# Changing a minibinder against a Streptomyces collagen-like protein

The target is a collagen-like protein from an unclassified Streptomyces, possibly just one domain of it.

Target sequence: MALRGGPPRRLQNNPLGGILRDLDRRSRTTTRRKKPAPPEAIEGPRGPRGPRGEQGPPAVPSAGSVVETGDDGRAVWAYPERYEEAPVLTAVAMSERPAVVVLEDVQEGFAVVRVWQVRPDPVSGLACPVGSGVRVHVTARPARASG

Starting binder: GHFRYAAPGLRVEFSERTNVLAIEDADGRSMAIRMRPEENPSLSDEPGAPRLRAIPSPQYSAIKNKTAVVSRDRIEVEYEYDGETYRFVAERVQ

The two are predicted to dock like this:
Amino acid sequence: MALRGGPPRRLQNNPLGGILRDLDRRSRTTTRRKKPAPPEAIEGPRGPRGPRGEQGPPAVPSAGSVVETGDDGRAVWAYPERYEEAPVLTAVAMSERPAVVVLEDVQEGFAVVRVWQVRPDPVSGLACPVGSGVRVHVTARPARASG
Amino acid sequence: GHFRYAAPGLRVEFSERTNVLAIEDADGRSMAIRMRPEENPSLSDEPGAPRLRAIPSPQYSAIKNKTAVVSRDRIEVEYEYDGETYRFVAERVQ
């Protein structure tokens, strides 16, 4: 007799469906867009007023974050919400030395950036190795403003 | 290499160039983690598909022991959360 109480929730805690929502506090802010779709579905008098709600396409507007590069100079940023197409991404390194930031991959749901930092080199005078531990300010915005 | 996979309600992508594993659910939420080859093939002694392990990151520290076995046709992901082990398999998508 397998009377197992409890565990079922684990299935629903589908790692990906709920995973990051359950853990959203850990690395990013909840999407600002407090989704209004639910409760305030309101009265619908007609003014977007009382309902406040949701307006049509809760298009995902700009989003921003700060990510930090690892040992190979790369950092990955998963946007708070997926865009319909790869967004326009901006990335700027916080660095006391000249640094180059490259957008290595920009997809609808995430981007990968890589940083190279200038540093003195005894042989060649200057080198530009990857920048490990560098904080990068990243911003994403929809590639197309759908009116 | 950039490979895409799918499982019920999930899209999974893996980039061989950067070893990034990205996962998106049906609600458009996503995560992306960097992986690296597991150095100690403790229990498994056969050379099957290489096992990758997530590089630790503060953003996902609540998800433990994240690993993946990546092949051209499928990707198998395993992790621990809240003391329980979860795993899923995604199949390659053209």

All structures and binding outcomes here are computed predictions, and none comes from an experiment.

## Step 1: Y60W

Problem: What does Y60W do in a binder loop?

Solution: Predicted affinity falls, so the starting sequence remains the working design. Neither version docks convincingly, leaving no contacts to explain the drop.

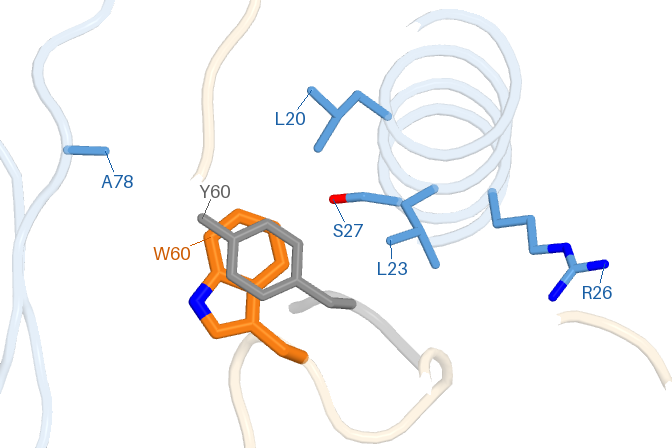
Y60W near target Leu20, Leu23 and Arg26, with the old side chain gray, the new one orange and target residues blue. In every panel, a dashed line is a polar contact in that particular model; the description keeps to bonds found in a majority of the models.

## Step 2: E13D + Q59G

Problem: How does the binder respond to E13D + Q59G, in strand 2 and a loop?

Solution: Predicted affinity hardly moves. The binding mode stays uncertain with the shorter acid and the flexible glycine, and neither is kept.

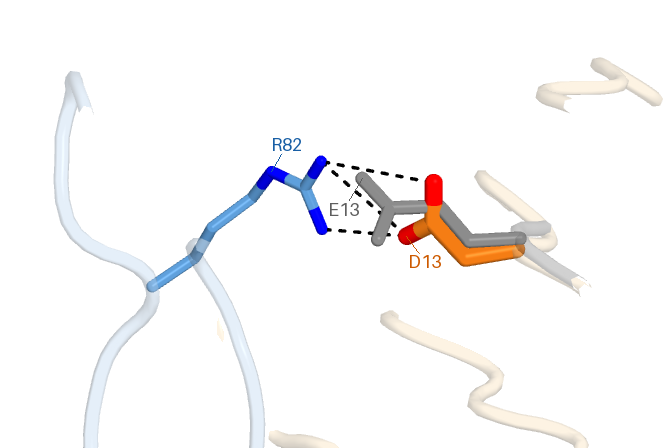
E13D near target Arg82, with the old binder laid onto the new pose.

## Step 3: H2R

Problem: Does H2R matter in strand 1?

Solution: The predicted effect is neutral. The added positive charge yields no reliable pose, and binder His2 stays.

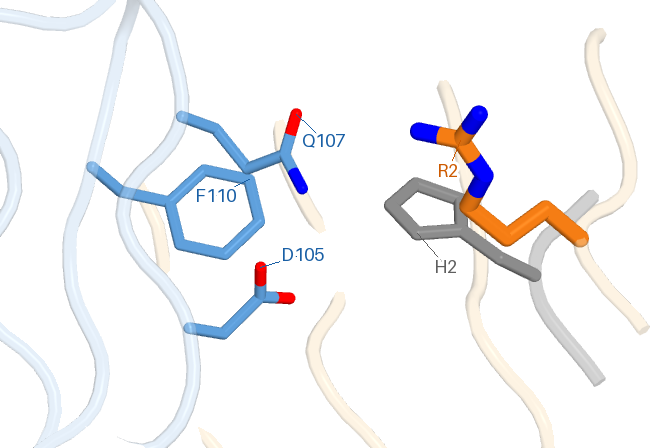
H2R with target Asp105, Gln107 and Phe110.

## Step 4: E24Q + D25N

Problem: What happens when E24Q + D25N turns two acids in strand 3 into amides?

Solution: Predicted affinity rises, and this becomes the working design. A credible pose emerges, with binder Gln24 against target Arg82 and binder Asn25 grazing target Leu20. Shedding charge may make this strand easier to bury, though the two changes cannot be judged separately.

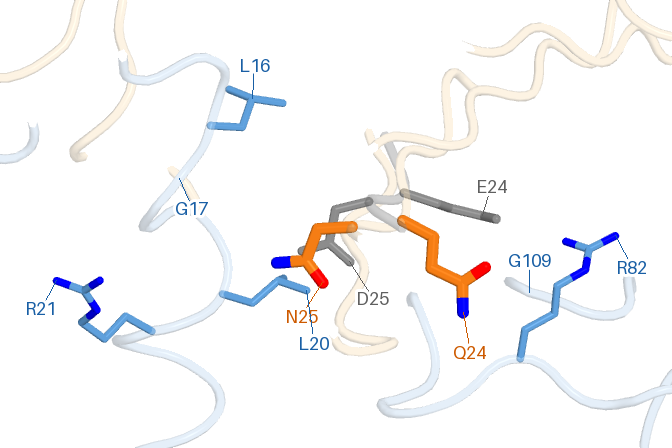
E24Q + D25N with target Gly17, Leu20 and Arg82.

## Step 5: R4S + Y86F

Problem: How does R4S + Y86F, in strands 1 and 8, fare?

Solution: Predicted affinity falls sharply, and the pair is discarded. Binder Arg4 had been near the like-charged target Arg82, while binder Tyr86 rested on target Asn14. Despite removing that possible repulsion, the variant has no dependable pose, and either change could be responsible.

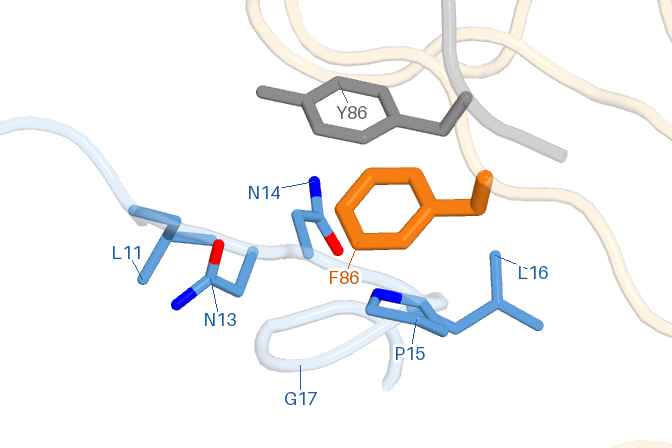
Y86F laid onto the earlier design's pose, near target Asn14 and Pro15.

## Step 6: M31L + R34W

Problem: What comes of M31L + R34W in strand 4?

Solution: The binder is predicted to bind much more weakly, so both are dropped. Binder Met31 had touched target Ile19. Binder Arg34 had formed a salt bridge with target Asp72 and lain against target Arg74 and Val76. Tryptophan cannot supply that bridge, one possible reason the pose becomes uncertain.

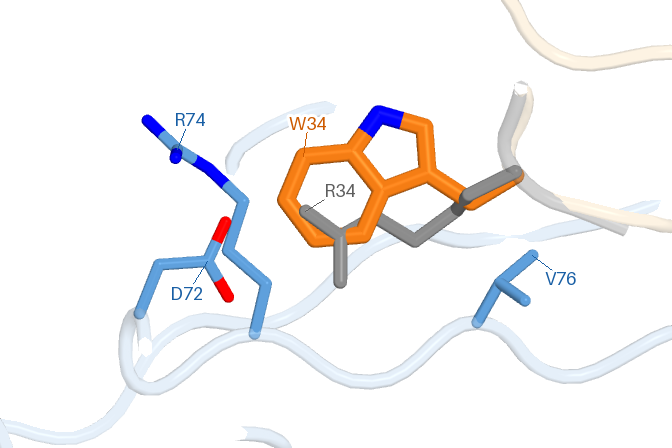
R34W laid onto the earlier design's pose, with target Asp72, Arg74 and Val76.

## Step 7: A32L

Problem: What does A32L do midway along strand 4?

Solution: Predicted affinity decreases steeply, and alanine stays. Binder Ala32 nestles against target Ala78 and Phe110, whereas the leucine version finds no convincing fit. The spot probably has room for only a small side chain.

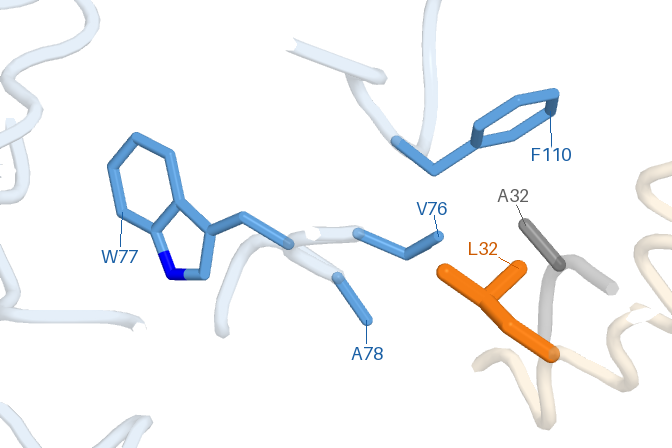
A32L with target Val76, Ala78 and Phe110.

## Step 8: M31L + R34K

Problem: How about M31L + R34K, which retains the positive charge?

Solution: The predicted effect is strongly negative, and the pair is rejected. The pose again becomes unreliable. Lysine may not reproduce arginine's reach and flat packing surface at target Asp72 and Arg74, but M31L, shared with step 6, could explain both losses.

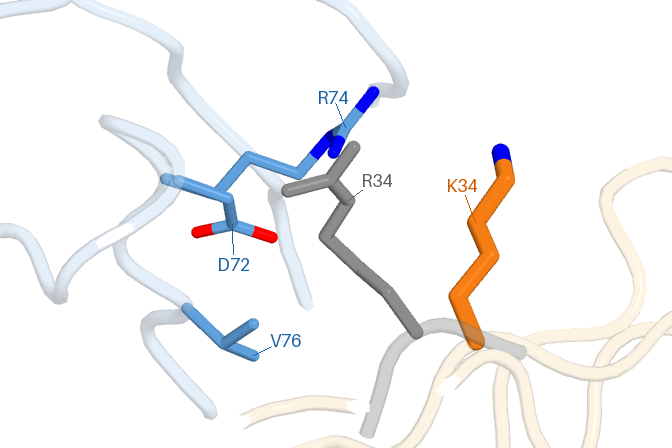
R34K with target Asp72, Arg74 and Val76.

## Step 9: A22F

Problem: What does A22F do in strand 3?

Solution: Predicted affinity increases greatly, and the change joins the working design. Binder Ala22 touched only target Phe110, while the new ring also covers Gly109, probably filling spare space. Elsewhere, binder His2 gains contact with target Phe110, binder Leu10 meets target Leu16, and binder Arg4 forms a salt bridge with target Glu108.

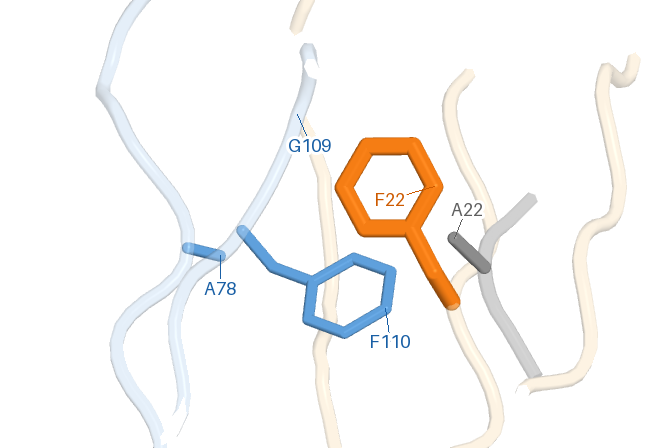
A22F with target Ala78, Gly109 and Phe110.

## Step 10: P8N

Problem: Does P8N, in a binder loop, make a difference?

Solution: Predicted affinity holds level, and proline is retained. It had no lasting target contact, and asparagine only brushes target Leu11, apparently too lightly to matter.

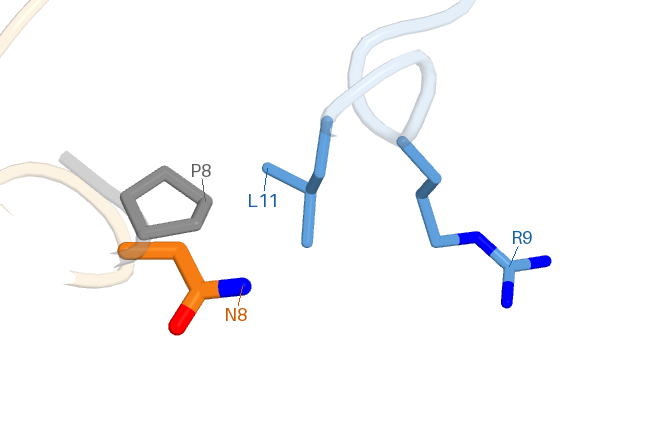
P8N near target Arg9 and Leu11.

## Step 11: F22V + N25D

Problem: What follows from F22V + N25D in strand 3?

Solution: Predicted affinity plunges, so neither is adopted. Binder Phe22 had covered target Gly109 and Phe110, and binder Asn25 had come to hydrogen-bond with the backbone of target Gly17. Valine offers less surface, and aspartate lacks the amide hydrogen-bond donor. Either might account for the loss of a reliable pose.

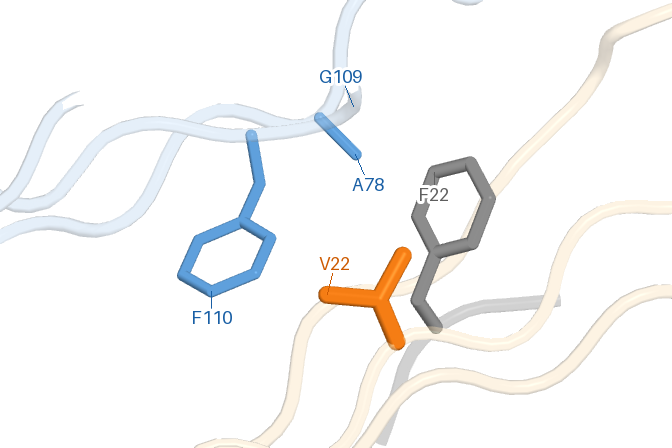
F22V with target Ala78, Gly109 and Phe110.

## Step 12: R29L

Problem: What is the effect of R29L in strand 4?

Solution: Predicted affinity is about the same, and arginine stays. Leucine gives up a salt bridge with target Asp24 but escapes the like-charged target Arg28. It still touches target Leu20 and Asp24 and adds Arg21, so gains and losses may cancel.

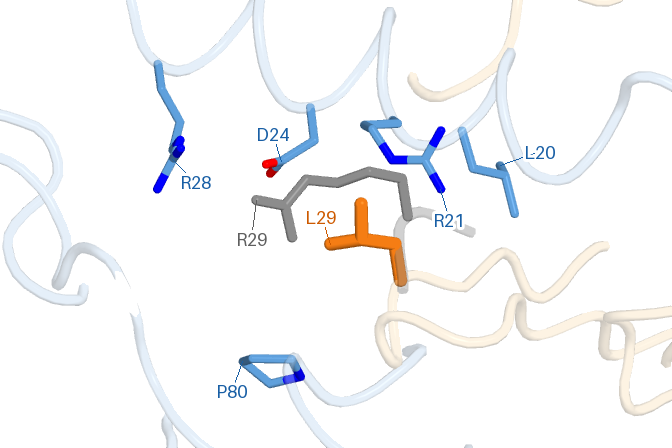
R29L with target Leu20, Arg21, Asp24 and Arg28.

## Step 13: S15D

Problem: How does S15D play out in strand 2?

Solution: The binder is predicted to bind far more weakly, and serine is kept. Binder Ser15 hydrogen-bonds to target Asp105 and touches target Phe110. Aspartate instead puts acid beside acid, which likely repels. Binder His2 also loses target Gln107 and Phe110, and binder Arg4 loses its bridge to target Glu108.

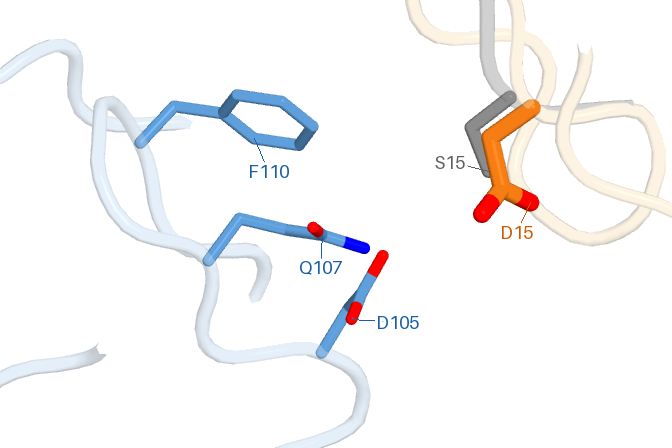
S15D with target Asp105, Gln107 and Phe110.

## Step 14: A62Y

Problem: What does A62Y do in a binder loop?

Solution: Predicted affinity decreases, and the change is set aside. Binder Ala62 only skimmed target Leu23 and Arg26. Tyrosine presses on Leu23, as binder Tyr60 now does, and binder Asn25 gains target Leu20. However, binder Ile63 loses Leu23, suggesting that the ring displaces a better-fitting neighbour.

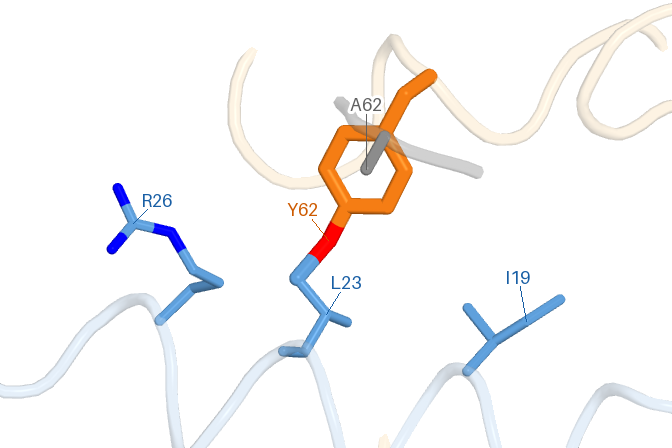
A62Y with target Ile19, Leu23 and Arg26.

## Step 15: A32E + E91V

Problem: Where does A32E + E91V, in strands 4 and 8, lead?

Solution: Predicted affinity falls a long way, and both are discarded. No trustworthy pose remains. Binder Glu91 had no regular target contact, so suspicion falls on the larger, charged residue facing target Ala78 and Phe110. That fits step 7, although this pair cannot prove it.

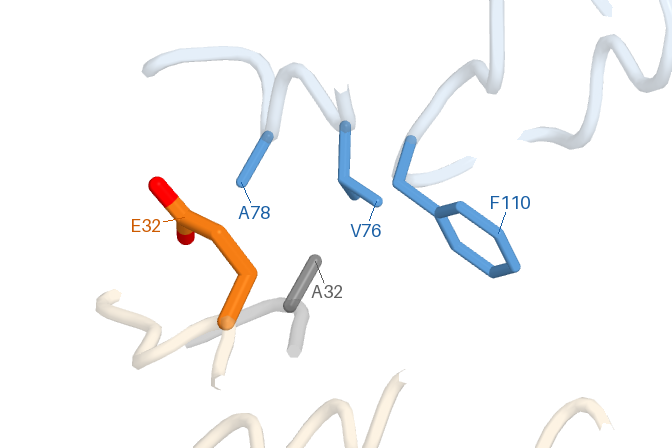
A32E with target Val76, Ala78 and Phe110.

## Step 16: R34E + E91D

Problem: What happens with R34E + E91D, which includes a charge reversal?

Solution: The predicted effect is negative, and the working design stands. Binder Glu34 bridges to target Arg74 but sits near the acidic Asp72 and loses the packing on Val76. Binder position 91 still makes no lasting contact.

The pose shifts, bringing the backbone of binder Thr18 to target Arg74 and binder Tyr79 to target Pro15. Meanwhile, binder Asn25 loses target Gly17, and binder Asp27 loses its salt bridge with target Arg21. These losses may outweigh the gains.

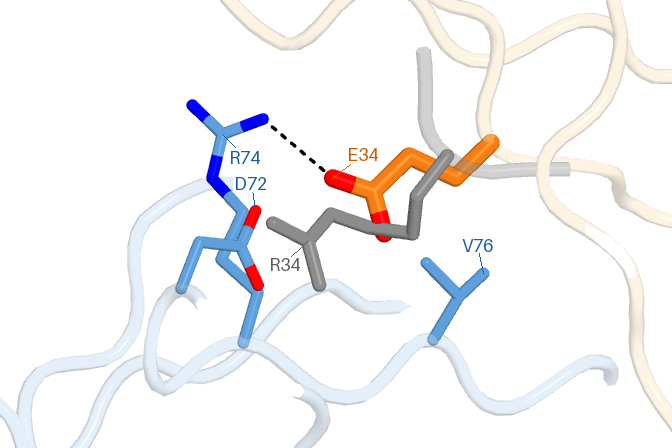
R34E with target Asp72, Arg74 and Val76.

## Step 17: V20T

Problem: What does V20T, a similarly shaped but more polar residue, do in strand 3?

Solution: The binder is predicted to bind much more tightly, and the change is kept. Binder Val20 touched target Val76 and Phe110, while threonine retains only Phe110. Nearby, binder Thr18 gains contact with target Glu104. The neighbouring loop may sit better, but the contacts do not fully explain so large a gain.

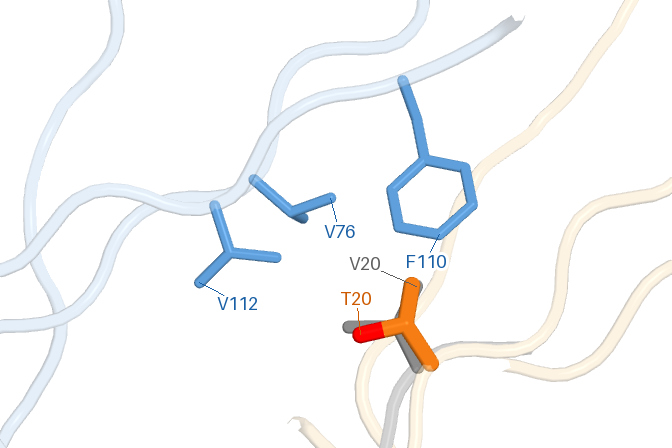
V20T with target Val76, Phe110 and Val112.

## The resulting design

The best design carries V20T + A22F + E24Q + D25N. Its predicted affinity is far above that of the start, and its interface is modelled with confidence.

Final binder: GHFRYAAPGLRVEFSERTNTLFIQNADGRSMAIRMRPEENPSLSDEPGAPRLRAIPSPQYSAIKNKTAVVSRDRIEVEYEYDGETYRFVAERVQ

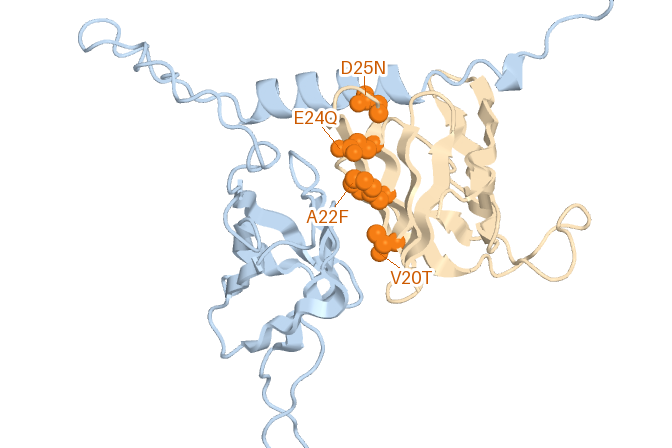
The final complex, with the target pale blue, the binder pale orange and the changed side chains as orange spheres.

## What this target wants

The predictions favor a close fit around target Phe110: an aromatic ring at binder position 22, a small alanine at 32 and threonine over valine at 20. Binder Ser15 and Thr18 supply hydroxyl groups suited to target Asp105.

They also favor the neutral amide pair at binder positions 24 and 25, meeting target Arg82 and Gly17. Binder Arg34 pairs with target Asp72 and looks worth keeping, though it was never changed alone. Modelled salt bridges also join binder Arg4, Glu13 and Asp27 to target Glu108, Arg82 and Arg21, respectively.

Along the target's helix, nonpolar and aromatic side chains carry the modelled interface. Binder Leu10, Ile23, Met31, Ile63, Tyr79, Tyr81 and Phe88 together cover target Leu16, Ile19, Leu20 and Leu23.

The predictions argue against an acid at binder position 15, extra bulk at 32 and a large ring at 62. The changes tried at binder positions 8 and 29 make little predicted difference.